# Designing a minibinder for an arginine-rich surface

An arginine-rich surface poses a problem of balance. Its positive charges invite acidic partners, but exposed salt bridges compete with water, and the nonpolar patches between the charges need covering too. Our target, a winged helix-turn-helix domain-containing protein from Betaproteobacteria, presents such a surface across helices and strands.

Target sequence: MTAQNQFDPSDTTKGRQRATLYTDLRKGTVSTIHAREVLGIMSPAARIMELRRQGHKIVTRAARVVDAAGVSHRSAIYELIVGAA

Starting minibinder, 94 residues: SEELSEEEKEVLEILRRIVGEDNELYAIFSDSNSEKNAGKYSKEFLEQFLRDIAIEVEDEELRRKLLKVGNKMVDRQMEKYKEVREAAIAARQQ

Folding the sequences together gives this model.
């Protein structure tokens, strides 16, 4: 009920990033590289943890992912687990 | 001492680069907001955060250091939460 604490411009930006990330997670896995290069989310790890706090079940694994410039990076791969029960 | 060790400063710099100084999870690992954030996150949640961050660290030895030192910092935060909670209970009993 503390509407005053909801208005923070950085919180609005994070909310949009979480929504974008969640939409993509419902379609398939999302890599750190994809989140940065395609979704414009520079800190995907932070957004993932916020989604977990909201109750979403997200597993993380490591992989090497090639960026748009052809450079290989160690990257997280995030997968949303939907409807296991 | 309450002063951060060189290894702890290194861990904070890794976190700062990946999530930013204004991130709530970063603040939990710094000492400036520890009492304000006490109990907001479970130990397991913070350990998962460190594991996710560690994936992005290319250097294997730095990755191991991040997890070792970072998990000790998590333990310190859990102990601070316990102390804050115990003090609050004691204050209510007077």
């Amino acid at each position: 009920m503390t509407a005053q604490n909801q208005f923070d411009p950085s919180d609005t930006t994070k909310g949009r990033q979480r929504a974008t990330l969640y939409t993509d997670l419902r379609k398939g896995t999302v890599s750190t590289i994809h989140a940065r290069e395609v979704l414009g989310i520079m800190s995907p790890a932070a957004r993932i943890m916020e989604l977990r706090r909201q109750g979403h079940k997200i597993v993380t694994r490591a992989a090497r992912v090639v960026d748009a410039a052809g450079v290989s990076h160690r990257s997280a791969i995030y997968e949303l687990i939907v409807g296991a029960a | 001492s309450e002063e951060l060790s060189e290894e702890e400063k290194e861990v904070l710099e890794i976190l700062r680069r990946i999530v930013g100084e204004d991130n709530e999870l970063y603040a939990i690992f710094s000492d400036s907001n520890s009492e304000k954030n006490a109990g907001k996150y479970s130990k397991e949640f913070l350990e998962q955060f460190l594991r996710d961050i560690a994936i992005e660290v290319e250097d294997e030895e730095l990755r191991r250091k991040l997890l070792k030192v970072g998990n000790k910092m998590v333990d310190r935060q859990m102990e601070k939460y316990k102390e804050v909670r115990e003090a609050a209970i004691a204050a209510r009993q007077q």

Every structure here is a model, and every gain, loss or tie is a computational estimate rather than a measurement.

The binder docks mainly through helix 3 and the loop after it. Each candidate is compared with the parent sequence, the best design up to that point. Target residues are labelled as such; all others belong to the binder.

## 1. Candidate F45Q

F45Q is predicted to strengthen binding. In helix 3, F45 lies against target M49, R52 and R53, whereas glutamine keeps only the methionine. Meanwhile Y41 gains packing on target M49, and F49 on target A45. A smaller, polar residue may suit this charged edge and let its aromatic neighbours settle. The edit enters the parent sequence.

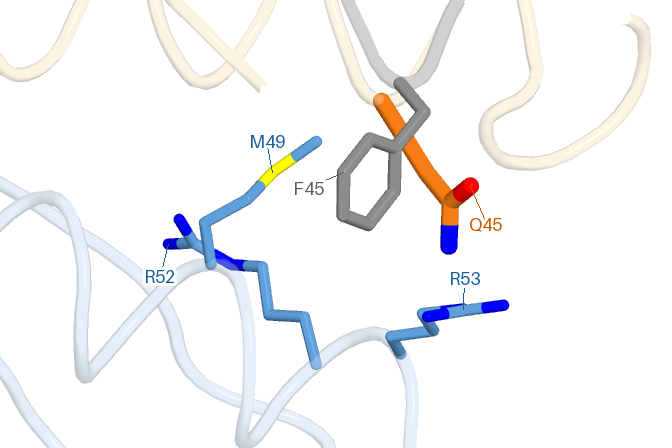
F45Q beside target M49, R52 and R53, with the old side chain gray, the new one orange and target residues blue. Each close-up shows one of several predicted models, with close polar atoms joined by dashes; the text follows the consensus of the predictions, so the two can differ.

## 2. Candidate E56G

For E56G, the predicted effect is neutral. Glycine gives up this helix 3 position's salt bridge to target R36 and only grazes target R74. E24 also loses its bridge to target R53. Neither pairing appears essential, and the parent sequence stays.

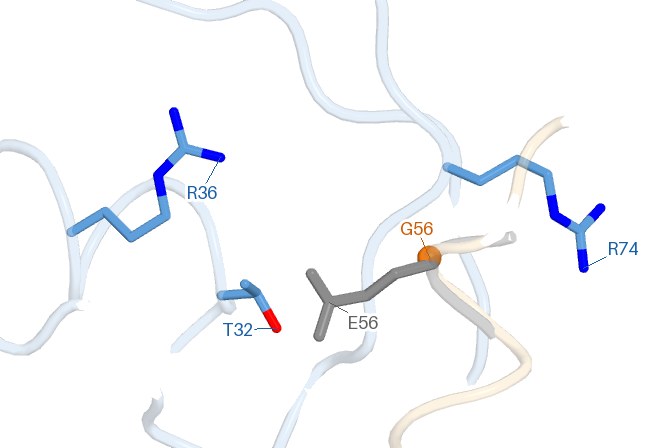
E56G with target T32, R36 and R74.

## 3. Candidate K40R/D52T

K40R/D52T underperforms in silico by a wide margin. D52, in helix 3, forms a salt bridge with target R52 and a hydrogen bond with target T60; threonine loses both and rests on target A45 and Y78. In the preceding loop, R40 brings positive charge close to target R53, which lysine hardly reaches. Lost pairing and added repulsion are both plausible causes, and we cannot separate them.

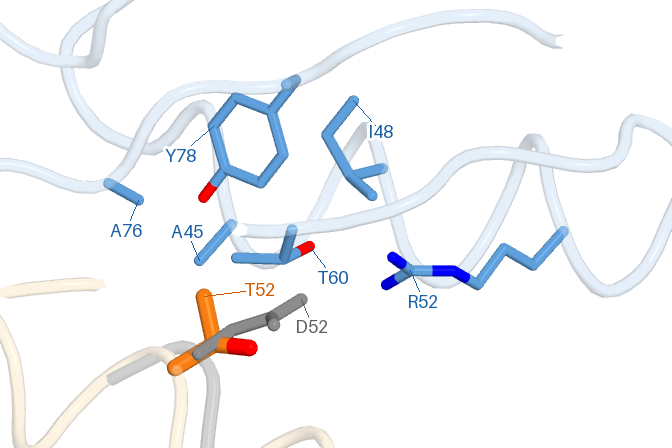
D52T among target A45, R52, T60 and Y78.

## 4. Candidate I55M

I55M is predicted to leave binding about the same. Near the end of helix 3, I55 packs on target strand residues A62, S75 and A76. Methionine trades target S75 for target R61 and keeps the backbone hydrogen bond to target R74, suggesting room for another shape. The edit is not retained.

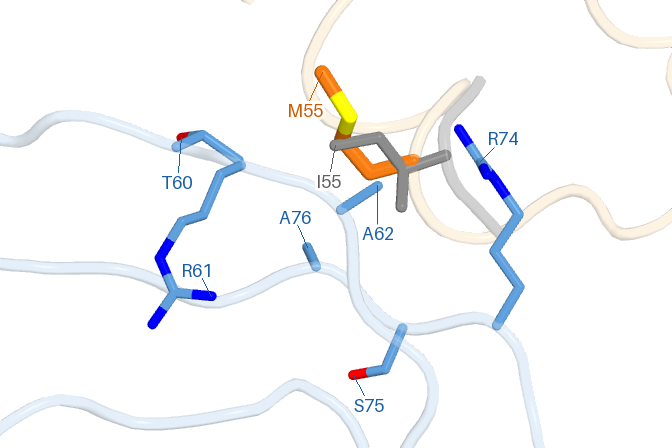
I55M against target R61, A62, R74, S75 and A76.

## 5. Candidate K40D/R63D

The predicted effect of K40D/R63D is negative. Position 40 stays barely in reach of target R53. In helix 4, D63 replaces a like-charge contact with target R74 by a salt bridge, which looks attractive. However, E58 loses its bridge to target R64, and I55 its backbone bond to target R74. The new pair may come at the expense of its surroundings, though neither edit is tested alone.

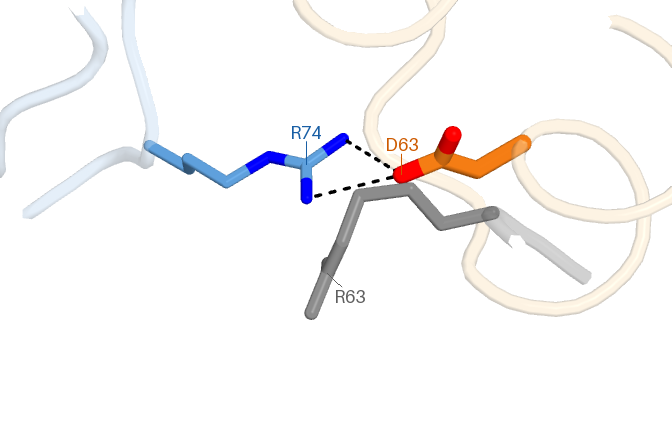
R63D next to target R74.

## 6. Candidate E56Q

E56Q is predicted to weaken binding. The neutral amide drops the salt bridge to target R36 and merely brushes nearby residues, while I55 loses contact with target S75. Glycine loses the same bridge without penalty, so charge alone is an insufficient explanation. Perhaps a full-sized side chain with no partner is costlier here than an empty space.

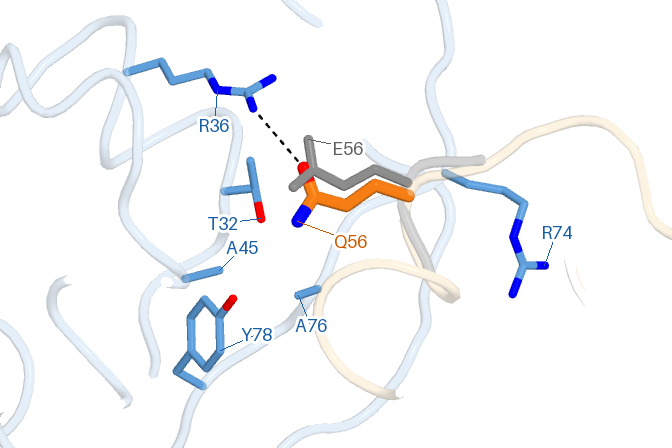
E56Q near target T32, R36, A45 and R74.

## 7. Candidate Y41F/R63A

Y41F/R63A underperforms in silico. At loop position 41, phenylalanine packs on target M49 and R53 just as tyrosine does. A63 loses touch with target R74, and again the E58 bridge to target R64 and the I55 backbone bond disappear. R63 may help organize this region despite its charge, although the missing tyrosine hydroxyl could also matter.

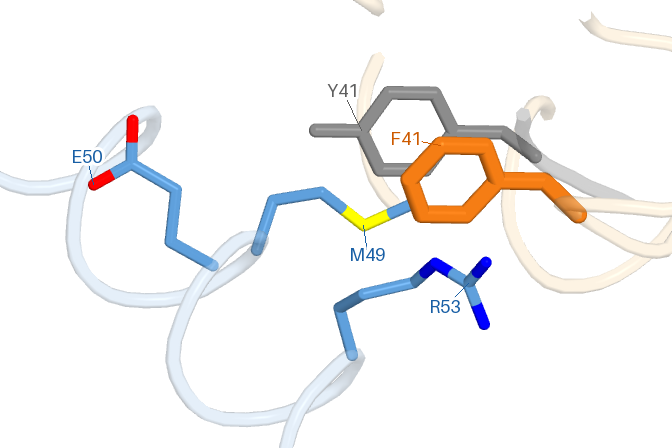
Y41F with target M49, E50 and R53.

## 8. Candidate I55K

With I55K, predicted binding is essentially unchanged. Lysine lies along target T60, R61, A62 and A76 and preserves the backbone bond to target R74. Its long hydrocarbon stem probably substitutes for isoleucine while its charge remains in water. The parent sequence keeps I55.

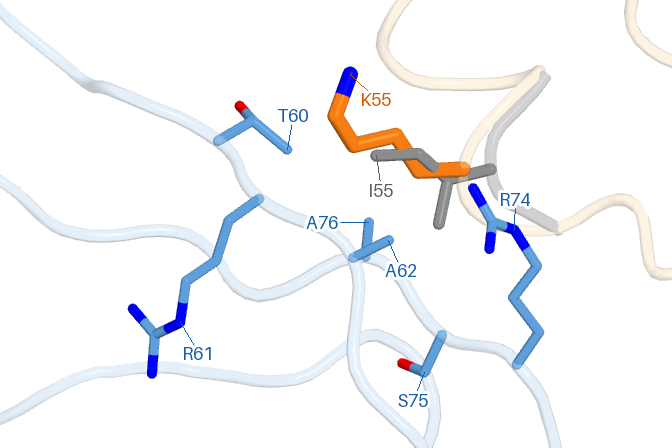
I55K across target T60, R61, A62 and A76.

## 9. Candidate V19S/S32G

V19S/S32G outperforms the parent sequence in silico. In helix 1, V19 packs on target A46; S19 instead makes a backbone hydrogen bond to target S43, a partner that I18 relinquishes. Loop position 32 has no lasting target contact before or after. D22 gains salt bridges to target K14 and R47, suggesting a favorable shift of this edge. Credit belongs to the pair, and both edits are carried forward.

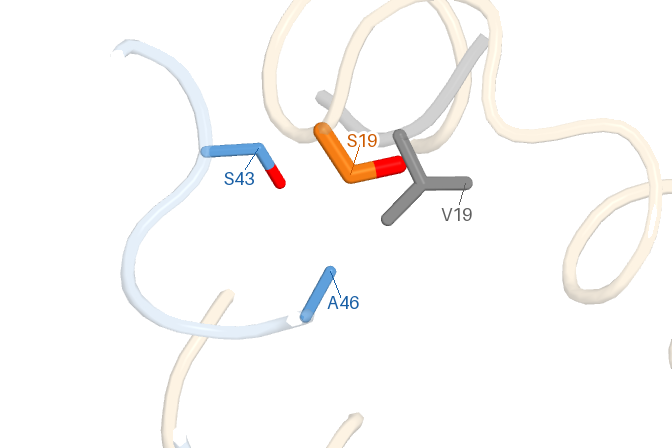
V19S beside target S43 and A46.

## 10. Candidate E56N/E58Y

For E56N/E58Y, the predicted effect is negative. N56 exchanges the salt bridge to target R36 for hydrogen bonds to target T32 and the backbone of target A76. In the loop after helix 3, E58 pairs with target R64, packs on target R74 and hydrogen-bonds to its backbone; tyrosine only skims that residue. The new bonds apparently cannot compensate for removing both acids.

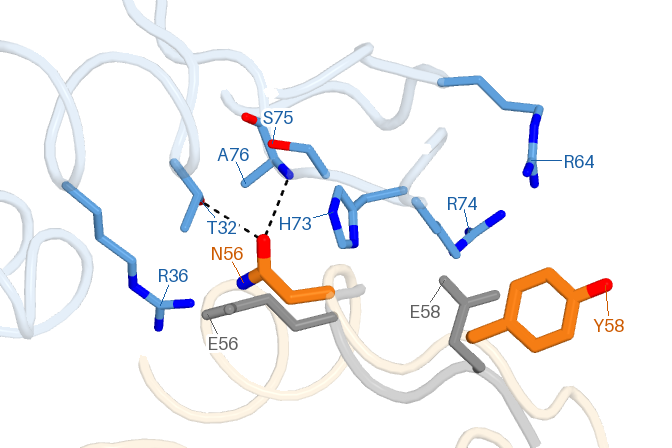
E56N/E58Y with target T32, R36, R64, R74 and A76.

## 11. Candidate I53L

I53L performs on a par with the parent sequence in silico. Both isomers pack from helix 3 onto target A45, so this small nonpolar contact seems indifferent to where the side chain branches. I53 stays.

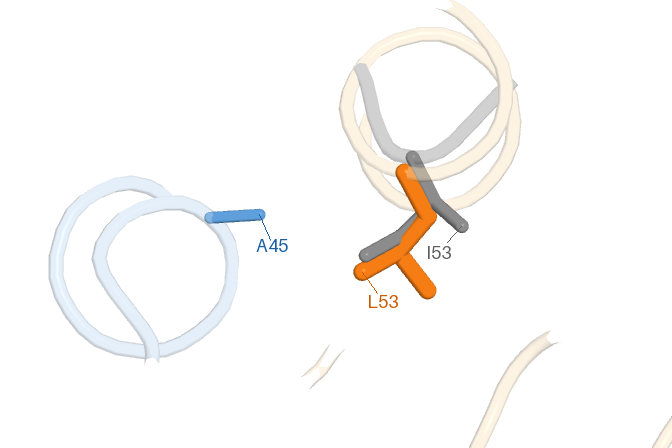
I53L facing target A45.

## 12. Candidate I55V

The predicted effect of I55V is neutral, and it is not adopted. Although shorter, valine still covers target A62, S75 and A76. All the variants at this position keep the backbone bond to target R74, which may matter more than side-chain identity.

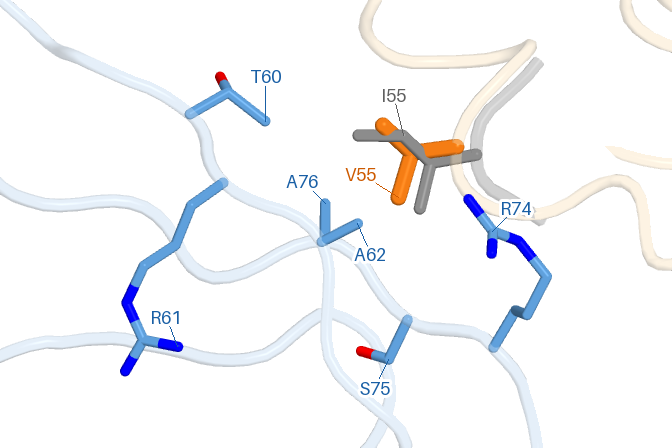
I55V against target A62, R74, S75 and A76.

## 13. Candidate E58Q

E58Q is predicted to weaken binding. Glutamine still packs on target R74 but loses the hydrogen bond to its backbone and the salt bridge to target R64. Because size hardly changes, this single edit points to the carboxylate as the useful feature, consistent with the result for E56N/E58Y.

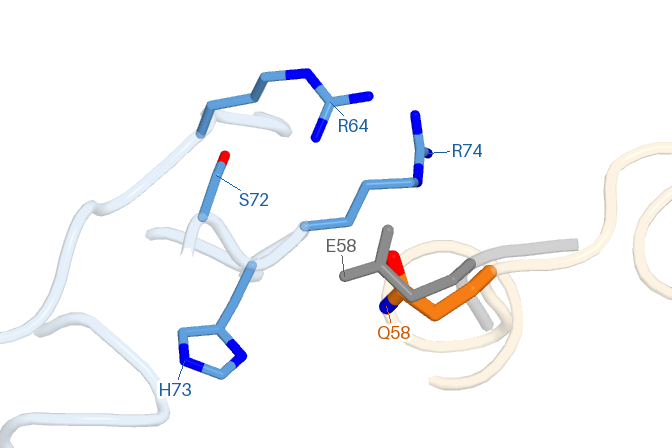
E58Q near target R64, H73 and R74.

## 14. Candidate I18K

I18K makes no clear difference to predicted binding. I18 sits in helix 1 at the fringe of the interface. Lysine gains a backbone hydrogen bond to target S43 but places its charge near target R36. These effects may cancel, or both may be small. The parent sequence is unchanged.

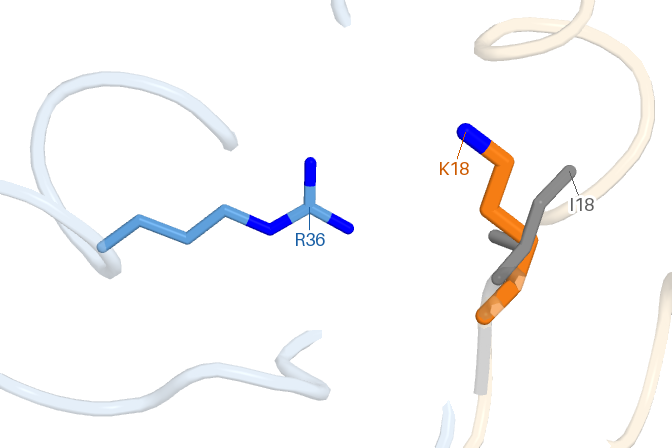
I18K near target R36.

## 15. Candidate N37Y

For N37Y, the predicted effect is positive. Neither residue at this loop position makes a persistent target contact, so direct contacts do not explain the gain. Backbone hydrogen bonds appear from D22 to target K14 and from V57 to target R74, hinting at an indirect effect on binder shape. Y37 joins the parent sequence.

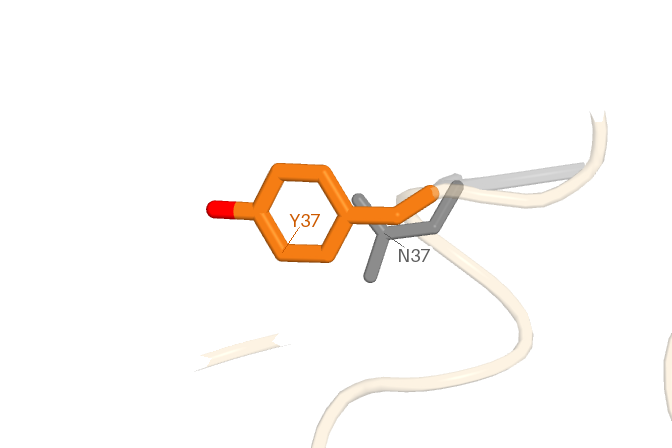
N37Y, with no target residue near enough to draw.

## 16. Candidate F49Y/R63L

F49Y/R63L is predicted to weaken binding. In helix 3, tyrosine keeps phenylalanine's contacts with target A45, A46 and M49, but brings a hydroxyl to a nonpolar patch. L63 loses the packing on target R74. Either change could be responsible, though every candidate replacing R63 has fallen behind.

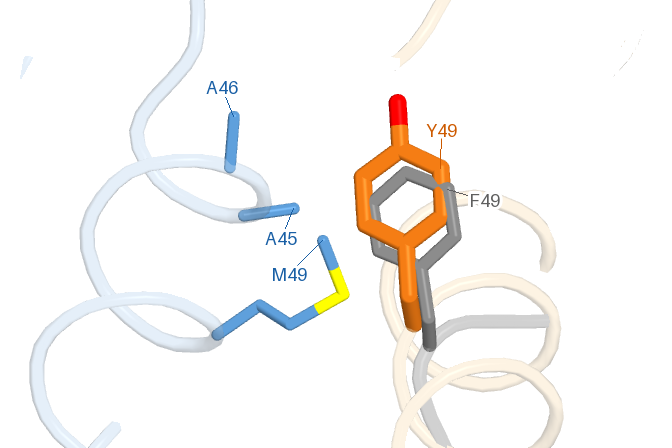
F49Y over target A45, A46 and M49.

## 17. Candidate N23E

N23E ties with the parent sequence in silico and is not kept. This loop asparagine only grazes target A46, and glutamate finds no steady partner. Extra negative charge seems to offer little without a cation to pair with.

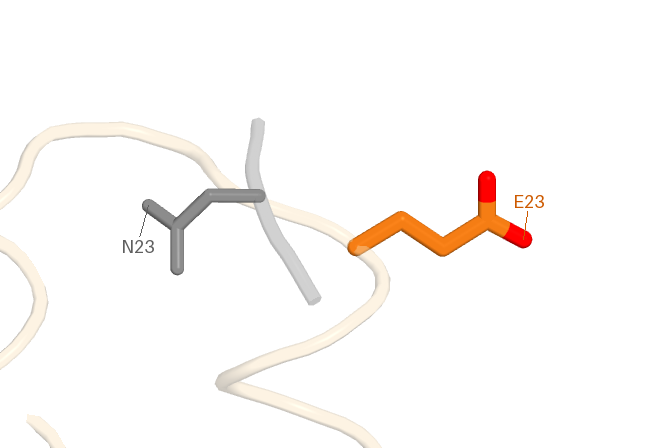
N23E, with the old binder overlaid on the new pose and no target residue near enough to draw.

## 18. Candidate F49I

F49I underperforms in silico. Isoleucine retains target M49 but loses target A45 and A46. Both side chains are hydrophobic, so the likely difference is reach: the broad ring spans a patch that the shorter, branched residue cannot. F49 remains.

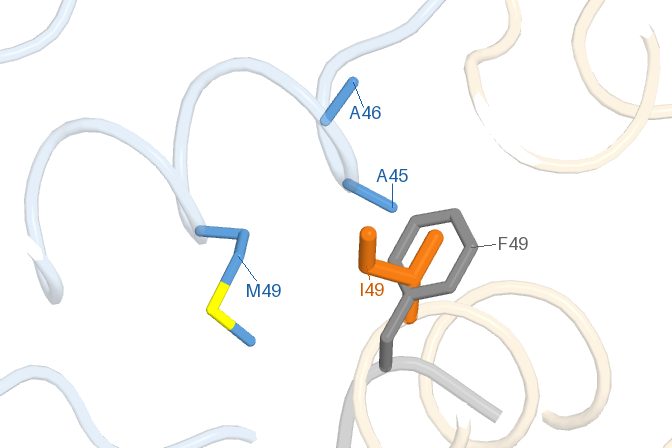
F49I with target A45, A46 and M49.

## What the target wants

The best design carries V19S/S32G/N37Y/F45Q and outperforms the starting design in silico by a large margin.

Final sequence: SEELSEEEKEVLEILRRISGEDNELYAIFSDGNSEKYAGKYSKEQLEQFLRDIAIEVEDEELRRKLLKVGNKMVDRQMEKYKEVREAAIAARQQ

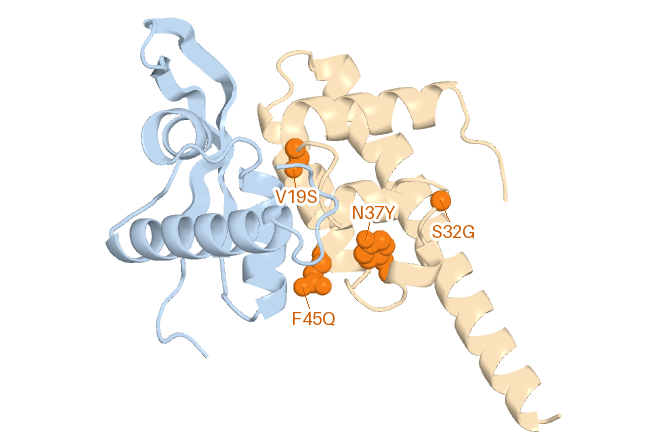
The whole final complex, with the target pale blue, the binder pale orange and side chains that differ from the start as orange spheres.

The predictions favor a nonpolar centre bordered by well-placed acids. Phenylalanine at binder position 49 covers target A45, A46 and M49, supported by Y41 and by isoleucine or leucine at 53. Glutamine is preferred to phenylalanine at 45. E58 supplies the best-supported charge pair, with target R64. D52, which engages target R52 and T60, also looks worth preserving, as does R63 against target R74, although both were changed only alongside other edits.

Position 55 accepts varied side chains that pack on the target strands while its backbone bonds to target R74. Position 56 tolerates glutamate or glycine, but glutamine is disfavored. Toward the edge and away from the interface, the models favor S19 together with G32, and Y37.

The predictions argue against replacing the ring at 49 with isoleucine, neutralizing E58, or combining the loss of D52 with arginine at 40. They also give no support to adding acids merely because the target is basic: a charge appears useful when it has a partner and leaves neighbouring contacts intact.